# Variants of a minibinder against a Curtobacterium acetyltransferase

The target is an acetyltransferase from Curtobacterium: MQAARVVDGALVRAAEQRDLDVIHGLHVEAVLHSTAIWRDDPFPRLWFDTWLVDRAAGGFPVLVAEFDGVVAGYVTYGPWRENPGYRFSVEDSIYLDPRFHGRGIGSTLLRAAIEHAIDAGHHVMIADIASDNTASIRLHERLGFEHVTVVPEVGRKFDRWLDLVIMRLPLV

The starting design is a 72-residue minibinder: MKEVLRRIGFYYMAFHEGYYLSDAIQEDFVELLRKAGDYDLASKAHDSPSLKDHLENHVEEVEEVILMLLRQ

All structures and outcomes described here are predictions from computer models, and none has been checked by experiment.

1. In the starting design, the first parent, Glu17 on helix 1 rests against the target's Phe43 and Trp47, while Ile66 on helix 4 meets the target's Leu46 and Thr50. What effect do p.Glu17Lys and p.Ile66Phe together have on predicted affinity? It falls sharply, and the parent is kept. The variant has no reliable placement on the target. Reversing a charge beside the aromatic pair may be costly, or a phenyl ring may be too bulky for the isoleucine's space, but this trial cannot separate the two.

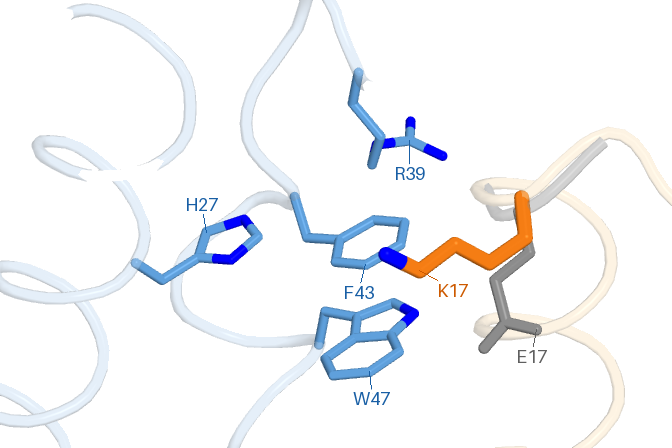
Binder change p.Glu17Lys is laid onto the parent's pose near target His27, Arg39, Phe43 and Trp47, with the old side chain gray, the new one orange and target residues blue. Each close-up shows one of several predicted models, with close polar atoms joined by dashes; only those that persist from model to model count as bonds in the text.

2. On binder helix 1, Met13 lies against the target's Trp47, Thr50, Trp51 and Asp54, and His16 against its Phe43, Pro44 and Trp47. They also make backbone hydrogen bonds, to target Trp47 and Arg39 respectively. Is it fair to say that p.Met13Phe with p.His16Tyr outperforms the parent in modelled binding? No, it underperforms by a wide margin. No dependable complex emerges. Both changes enlarge side chains in close contact with the target, so crowding at either position is plausible.

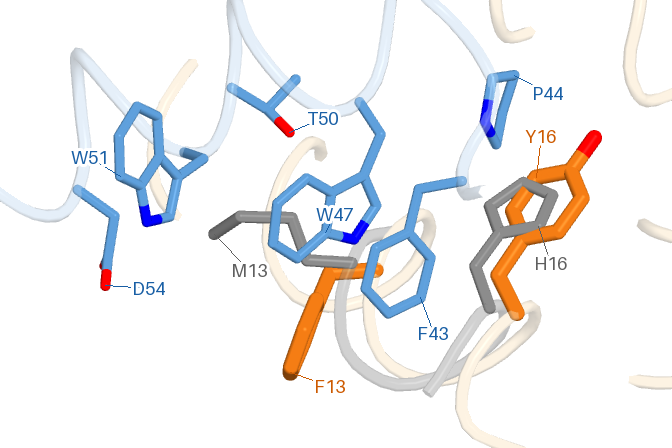
Binder changes p.Met13Phe and p.His16Tyr are shown with target Phe43, Pro44, Trp47, Thr50, Trp51 and Asp54.

3. The change p.Met13Ala shortens the binder side chain that reaches target Trp47, Thr50, Trp51 and Asp54. Does it disrupt the predicted association? Yes, severely, so methionine stays. The binder's position becomes uncertain. Methionine's flexible, sulfur-containing chain generally fits well against aromatic rings, and a lone methyl group probably leaves the surface around the two tryptophans uncovered.

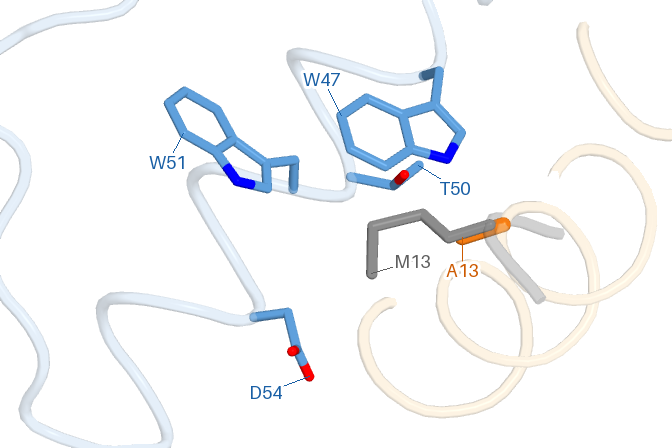
Binder change p.Met13Ala is shown with target Trp47, Thr50, Trp51 and Asp54.

4. Binder Arg6, early in helix 1, touches Val53 and Ala57 on a target helix, and binder Glu17 touches target Phe43 and Trp47. Do p.Arg6Gly and p.Glu17Phe compromise computed binding relative to the parent? Yes, they compromise it heavily, and both are dropped. The variant yields no trustworthy contacts. Glycine removes a side chain and tends to loosen helices, while phenylalanine may not fit beside the target's rings, so either could be responsible.

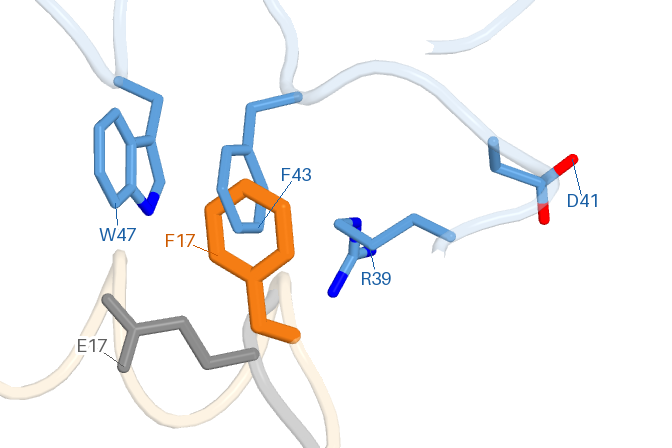
Binder change p.Glu17Phe is laid onto the parent's pose near target Arg39, Asp41, Phe43 and Trp47.

5. Glu63 on binder helix 4 sits against the target's Leu46. Is p.Glu63Met expected to enhance or reduce affinity? It is expected to reduce it greatly, and glutamate is retained. The variant cannot be placed with confidence. Methionine might seem a natural partner for leucine, and the contacts do not explain the loss. Perhaps the glutamate's charge helps maintain the binder's own structure or orientation.

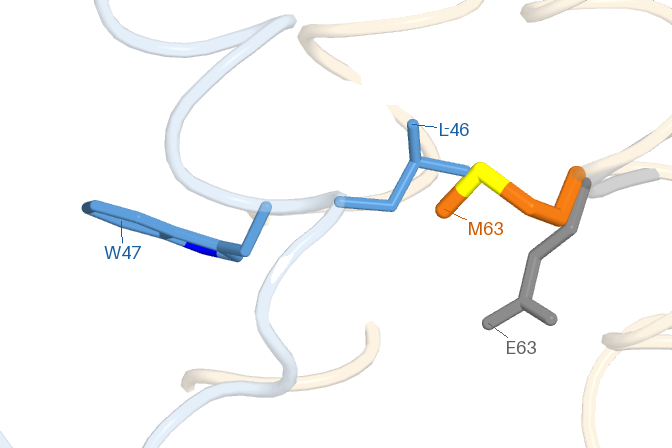
Binder change p.Glu63Met is laid onto the parent's pose near target Leu46 and Trp47.

6. Made alone, p.Met13Phe puts a ring where the binder's methionine meets target Trp47, Thr50, Trp51 and Asp54. How does predicted affinity respond? It drops steeply, and the parent stands. Again there is no well-defined complex, so this change is damaging even without the tyrosine of trial 2. Since alanine also fares badly, the site seems to need a particular size and shape as well as a nonpolar side chain.

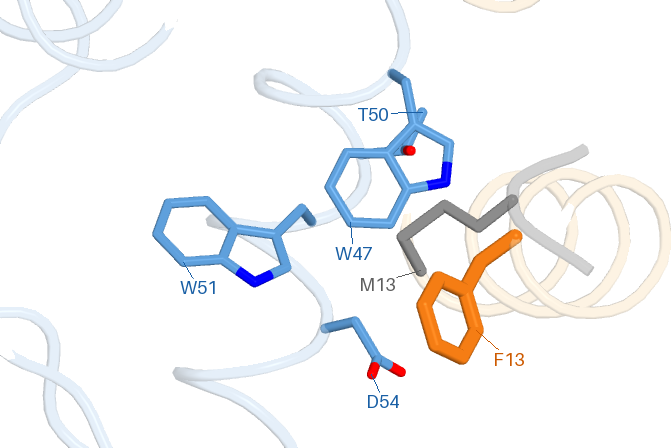
Binder change p.Met13Phe is shown with target Trp47, Thr50, Trp51 and Asp54.

7. On binder helix 4, Leu67 contacts the target's Leu46, and Leu70 contacts its Asp49. Does a variant with p.Leu67Phe and p.Leu70Ala outperform the parent in modelled binding? No, it falls far short and is set aside. Its arrangement on the target is unresolved. Added bulk at position 67, lost packing at position 70, or both could unseat the helix.

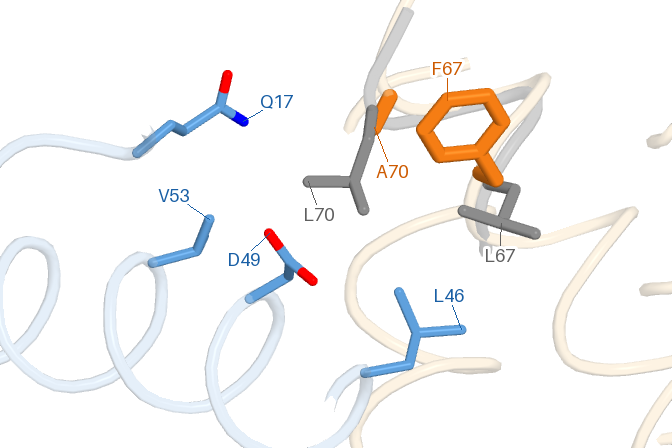
Binder changes p.Leu67Phe and p.Leu70Ala are shown with target Gln17, Leu46, Asp49 and Val53.

8. The change p.Leu67Arg replaces the binder leucine beside target Leu46 with a long, positively charged residue. Does it disrupt the predicted association? No, it promotes it, and this variant becomes the parent. Arg67 still lies against target Leu46. Its hydrocarbon stem probably stands in for leucine, while its charged tip may suit the solvent or a target surface bearing acidic residues. No salt bridge appears, so that explanation is tentative.

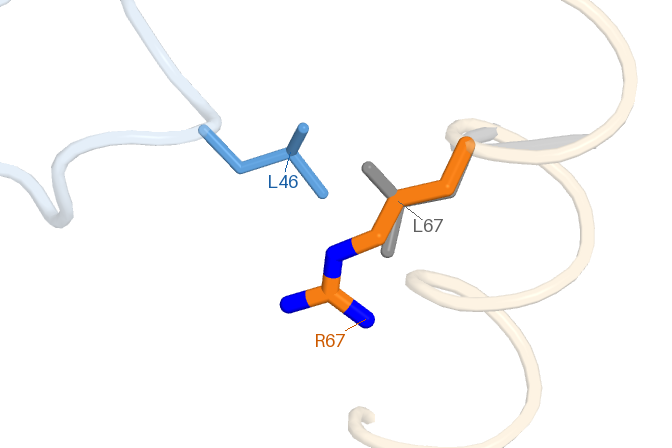
Binder change p.Leu67Arg is shown with target Leu46.

9. In the new parent, Glu17 still meets target Phe43 and Trp47, and Leu70 still meets target Asp49. Do p.Glu17Arg and p.Leu70Ala compromise computed binding? Yes, badly, and neither is carried forward. No convincing bound position is found. A positive charge at position 17 might be repelled by the target's Arg39, and alanine at position 70 offers less surface for packing, but their shares of the loss are unknown.

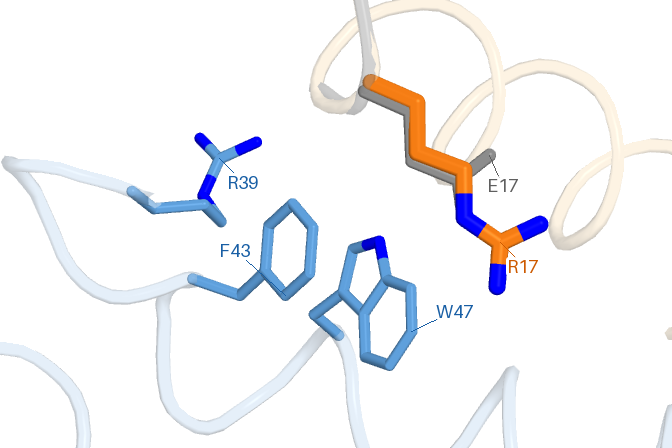
Binder change p.Glu17Arg is shown with target Arg39, Phe43 and Trp47.

10. Leu5 on helix 1 of the parent only grazes the target's Val53. Should p.Leu5Gly be expected to raise or lower affinity? It is expected to lower it, so leucine stays. Gly5 makes no lasting contact with the target. The penalty is milder than those at binder Met13, as suits a peripheral position, and may reflect a less stable helix as much as the missing contact.

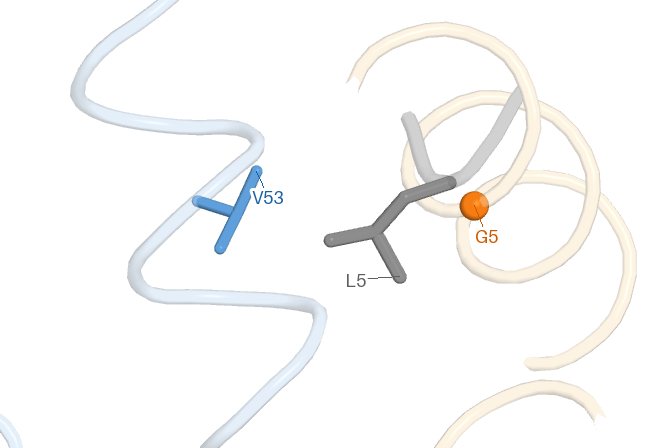
Binder change p.Leu5Gly is shown with target Val53.

11. Binder Leu70 leans on the target's Asp49. What does p.Leu70Lys do to predicted affinity? It decreases it greatly, and the parent is unchanged. The variant has no reliable placement, so there is no evidence of a salt bridge to the aspartate. Leucine may supply nonpolar packing, against the target or within the binder, that a nearby opposite charge cannot make up for.

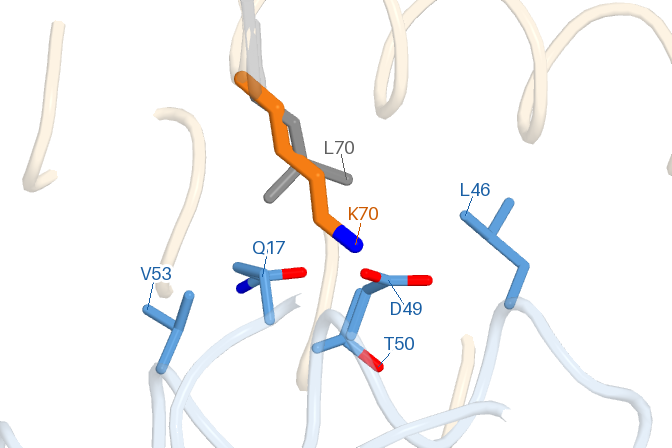
Binder change p.Leu70Lys is laid onto the parent's pose near target Gln17, Leu46, Asp49, Thr50 and Val53.

12. Phe10 on binder helix 1 makes only glancing contact with the target's Asp54. Can the p.Phe10Gln variant be said to outperform the parent in modelled binding? Yes, and it becomes the parent, with Arg67 retained. Gln10 forms a hydrogen bond to target Asp54. The gain probably comes from replacing a ring that offers a carboxylate little with an amide that can donate a hydrogen bond to it.

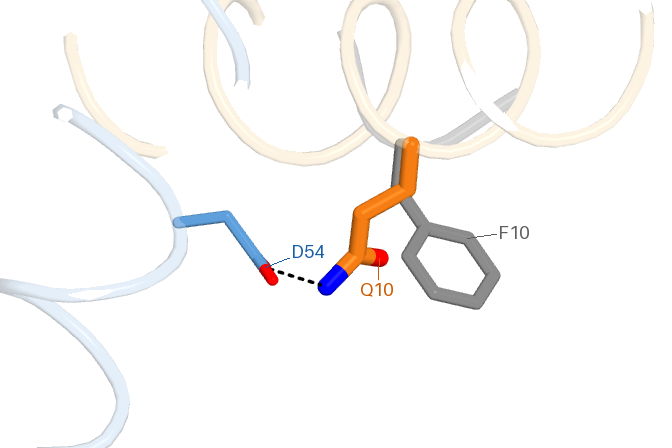
Binder change p.Phe10Gln is shown with target Asp54.

13. Binder Met13 remains nestled among target Trp47, Thr50, Trp51 and Asp54. Does p.Met13Trp disrupt the predicted association? Yes, profoundly, and methionine is kept. The complex is too uncertain for contacts to be assigned. With alanine, phenylalanine and tryptophan all strongly disfavored, the likeliest reading is that this site needs a chain long enough to fill it and flexible enough to follow its contours.

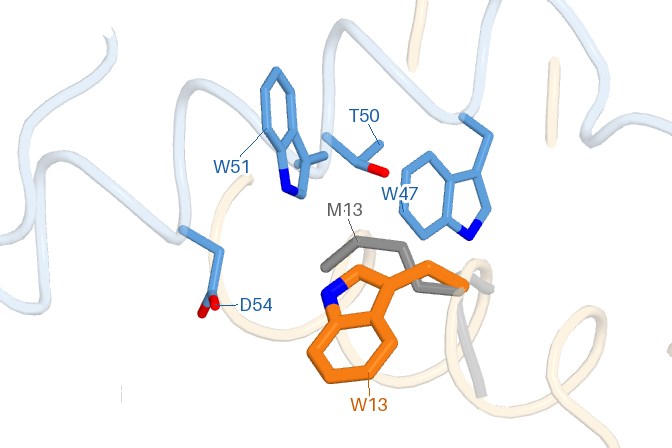
Binder change p.Met13Trp is shown with target Trp47, Thr50, Trp51 and Asp54.

14. The changes p.Glu17Lys and p.Arg67Asp reverse two binder charges, the first beside target Phe43 and Trp47, the second beside target Leu46. Do they compromise computed binding? Yes, by a large margin, and the parent stands. Lys17 keeps contact with both rings, whereas Asp67 hardly reaches the leucine. Aspartate's short chain may account for the thinner packing, but the lysine's charge could also be harmful. Every variant replacing Glu17 fares poorly, though each carries a second change.

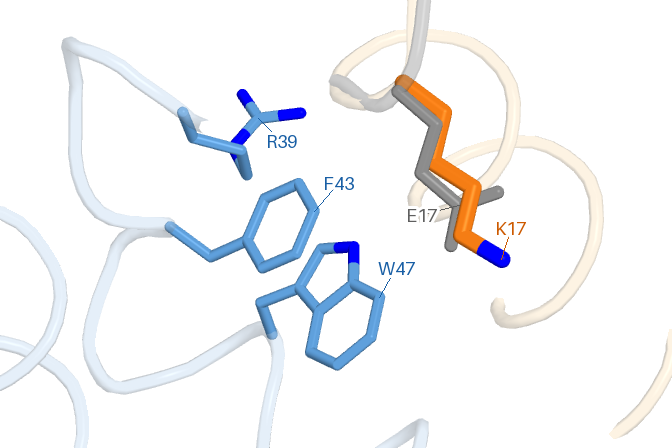
Binder change p.Glu17Lys is shown with target Arg39, Phe43 and Trp47.

15. Neither Tyr19, in a binder loop, nor Ser43, on binder helix 3, touches the target consistently. Are p.Tyr19Lys and p.Ser43Asp together expected to enhance or reduce affinity? They are expected to enhance it, and both pass into the parent. Lys19 forms a salt bridge with Glu82 in a target loop, while Asp43 has no regular target partner. The new charge pair is a plausible contributor, but neither change is tested alone.

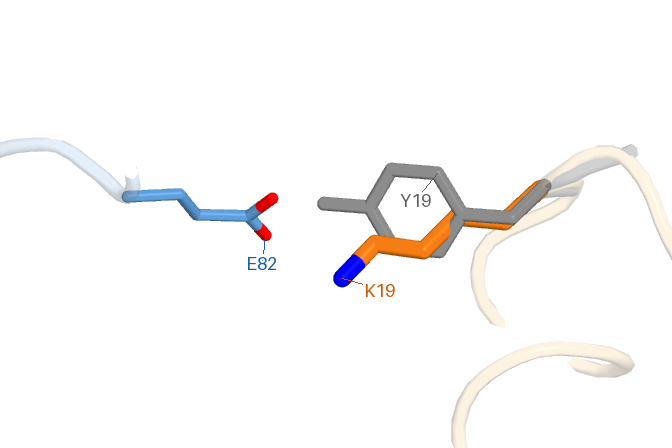
Binder change p.Tyr19Lys is shown with target Glu82.

16. In this parent, Arg6 touches the target's Ala57, and Ile25 on helix 2 has no persistent target contact. How do p.Arg6His and p.Ile25Asp affect predicted affinity? It increases, and both are kept. His6 lies against target Val53, Asp54 and Ala57 and hydrogen-bonds to Asp54. Binder Asp25 gains no lasting contact, and binder Met13 loses its backbone hydrogen bond to target Trp47. A compact, polar ring may suit this part of the target helix better than arginine, although the aspartate could also help indirectly.

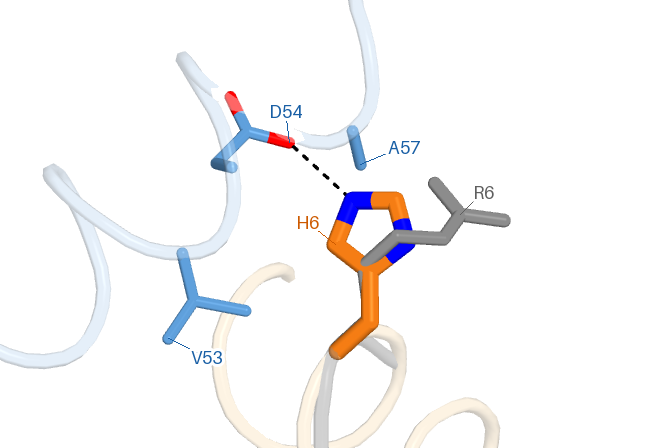
Binder change p.Arg6His is shown with target Val53, Asp54 and Ala57.

The best design overall is the variant from trial 16, which is predicted to bind far better than the starting design and has a confidently modelled interface. It carries p.Arg6His, p.Phe10Gln, p.Tyr19Lys, p.Ile25Asp, p.Ser43Asp and p.Leu67Arg.

Its sequence is: MKEVLHRIGQYYMAFHEGKYLSDADQEDFVELLRKAGDYDLADKAHDSPSLKDHLENHVEEVEEVIRMLLRQ

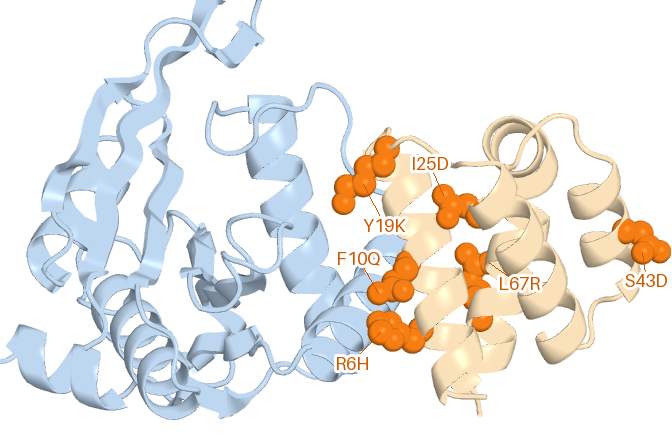
The whole final complex is shown with the target pale blue, the binder pale orange and the side chains that differ from the start as orange spheres.

The predictions favor a binder that sets helices 1 and 4 against the target's helical stretch from Leu46 to Ala57 and the loop before it. On helix 1, they favor flexible methionine at position 13, against target Trp47 and Trp51. Binder Tyr12, His16 and Glu17 also gather around target Trp47, though none is varied alone. Toward target Asp54, they favor hydrogen-bonding side chains: glutamine at position 10 and, on the evidence of a paired change, histidine at position 6. Lysine at position 19 may help, but its salt bridge to target Glu82 is not among the final design's contacts.

On helix 4, the favored arrangement covers target Leu46 with binder Glu63, Ile66 and the long side chain of Arg67, and keeps binder Leu70 beside target Asp49. The predictions argue against alanine or aromatic rings at binder position 13, glycine at 5, methionine at 63 and lysine at 70. Less certainly, because the changes come in pairs, they also argue against replacing binder Glu17 or putting a short acidic residue at position 67.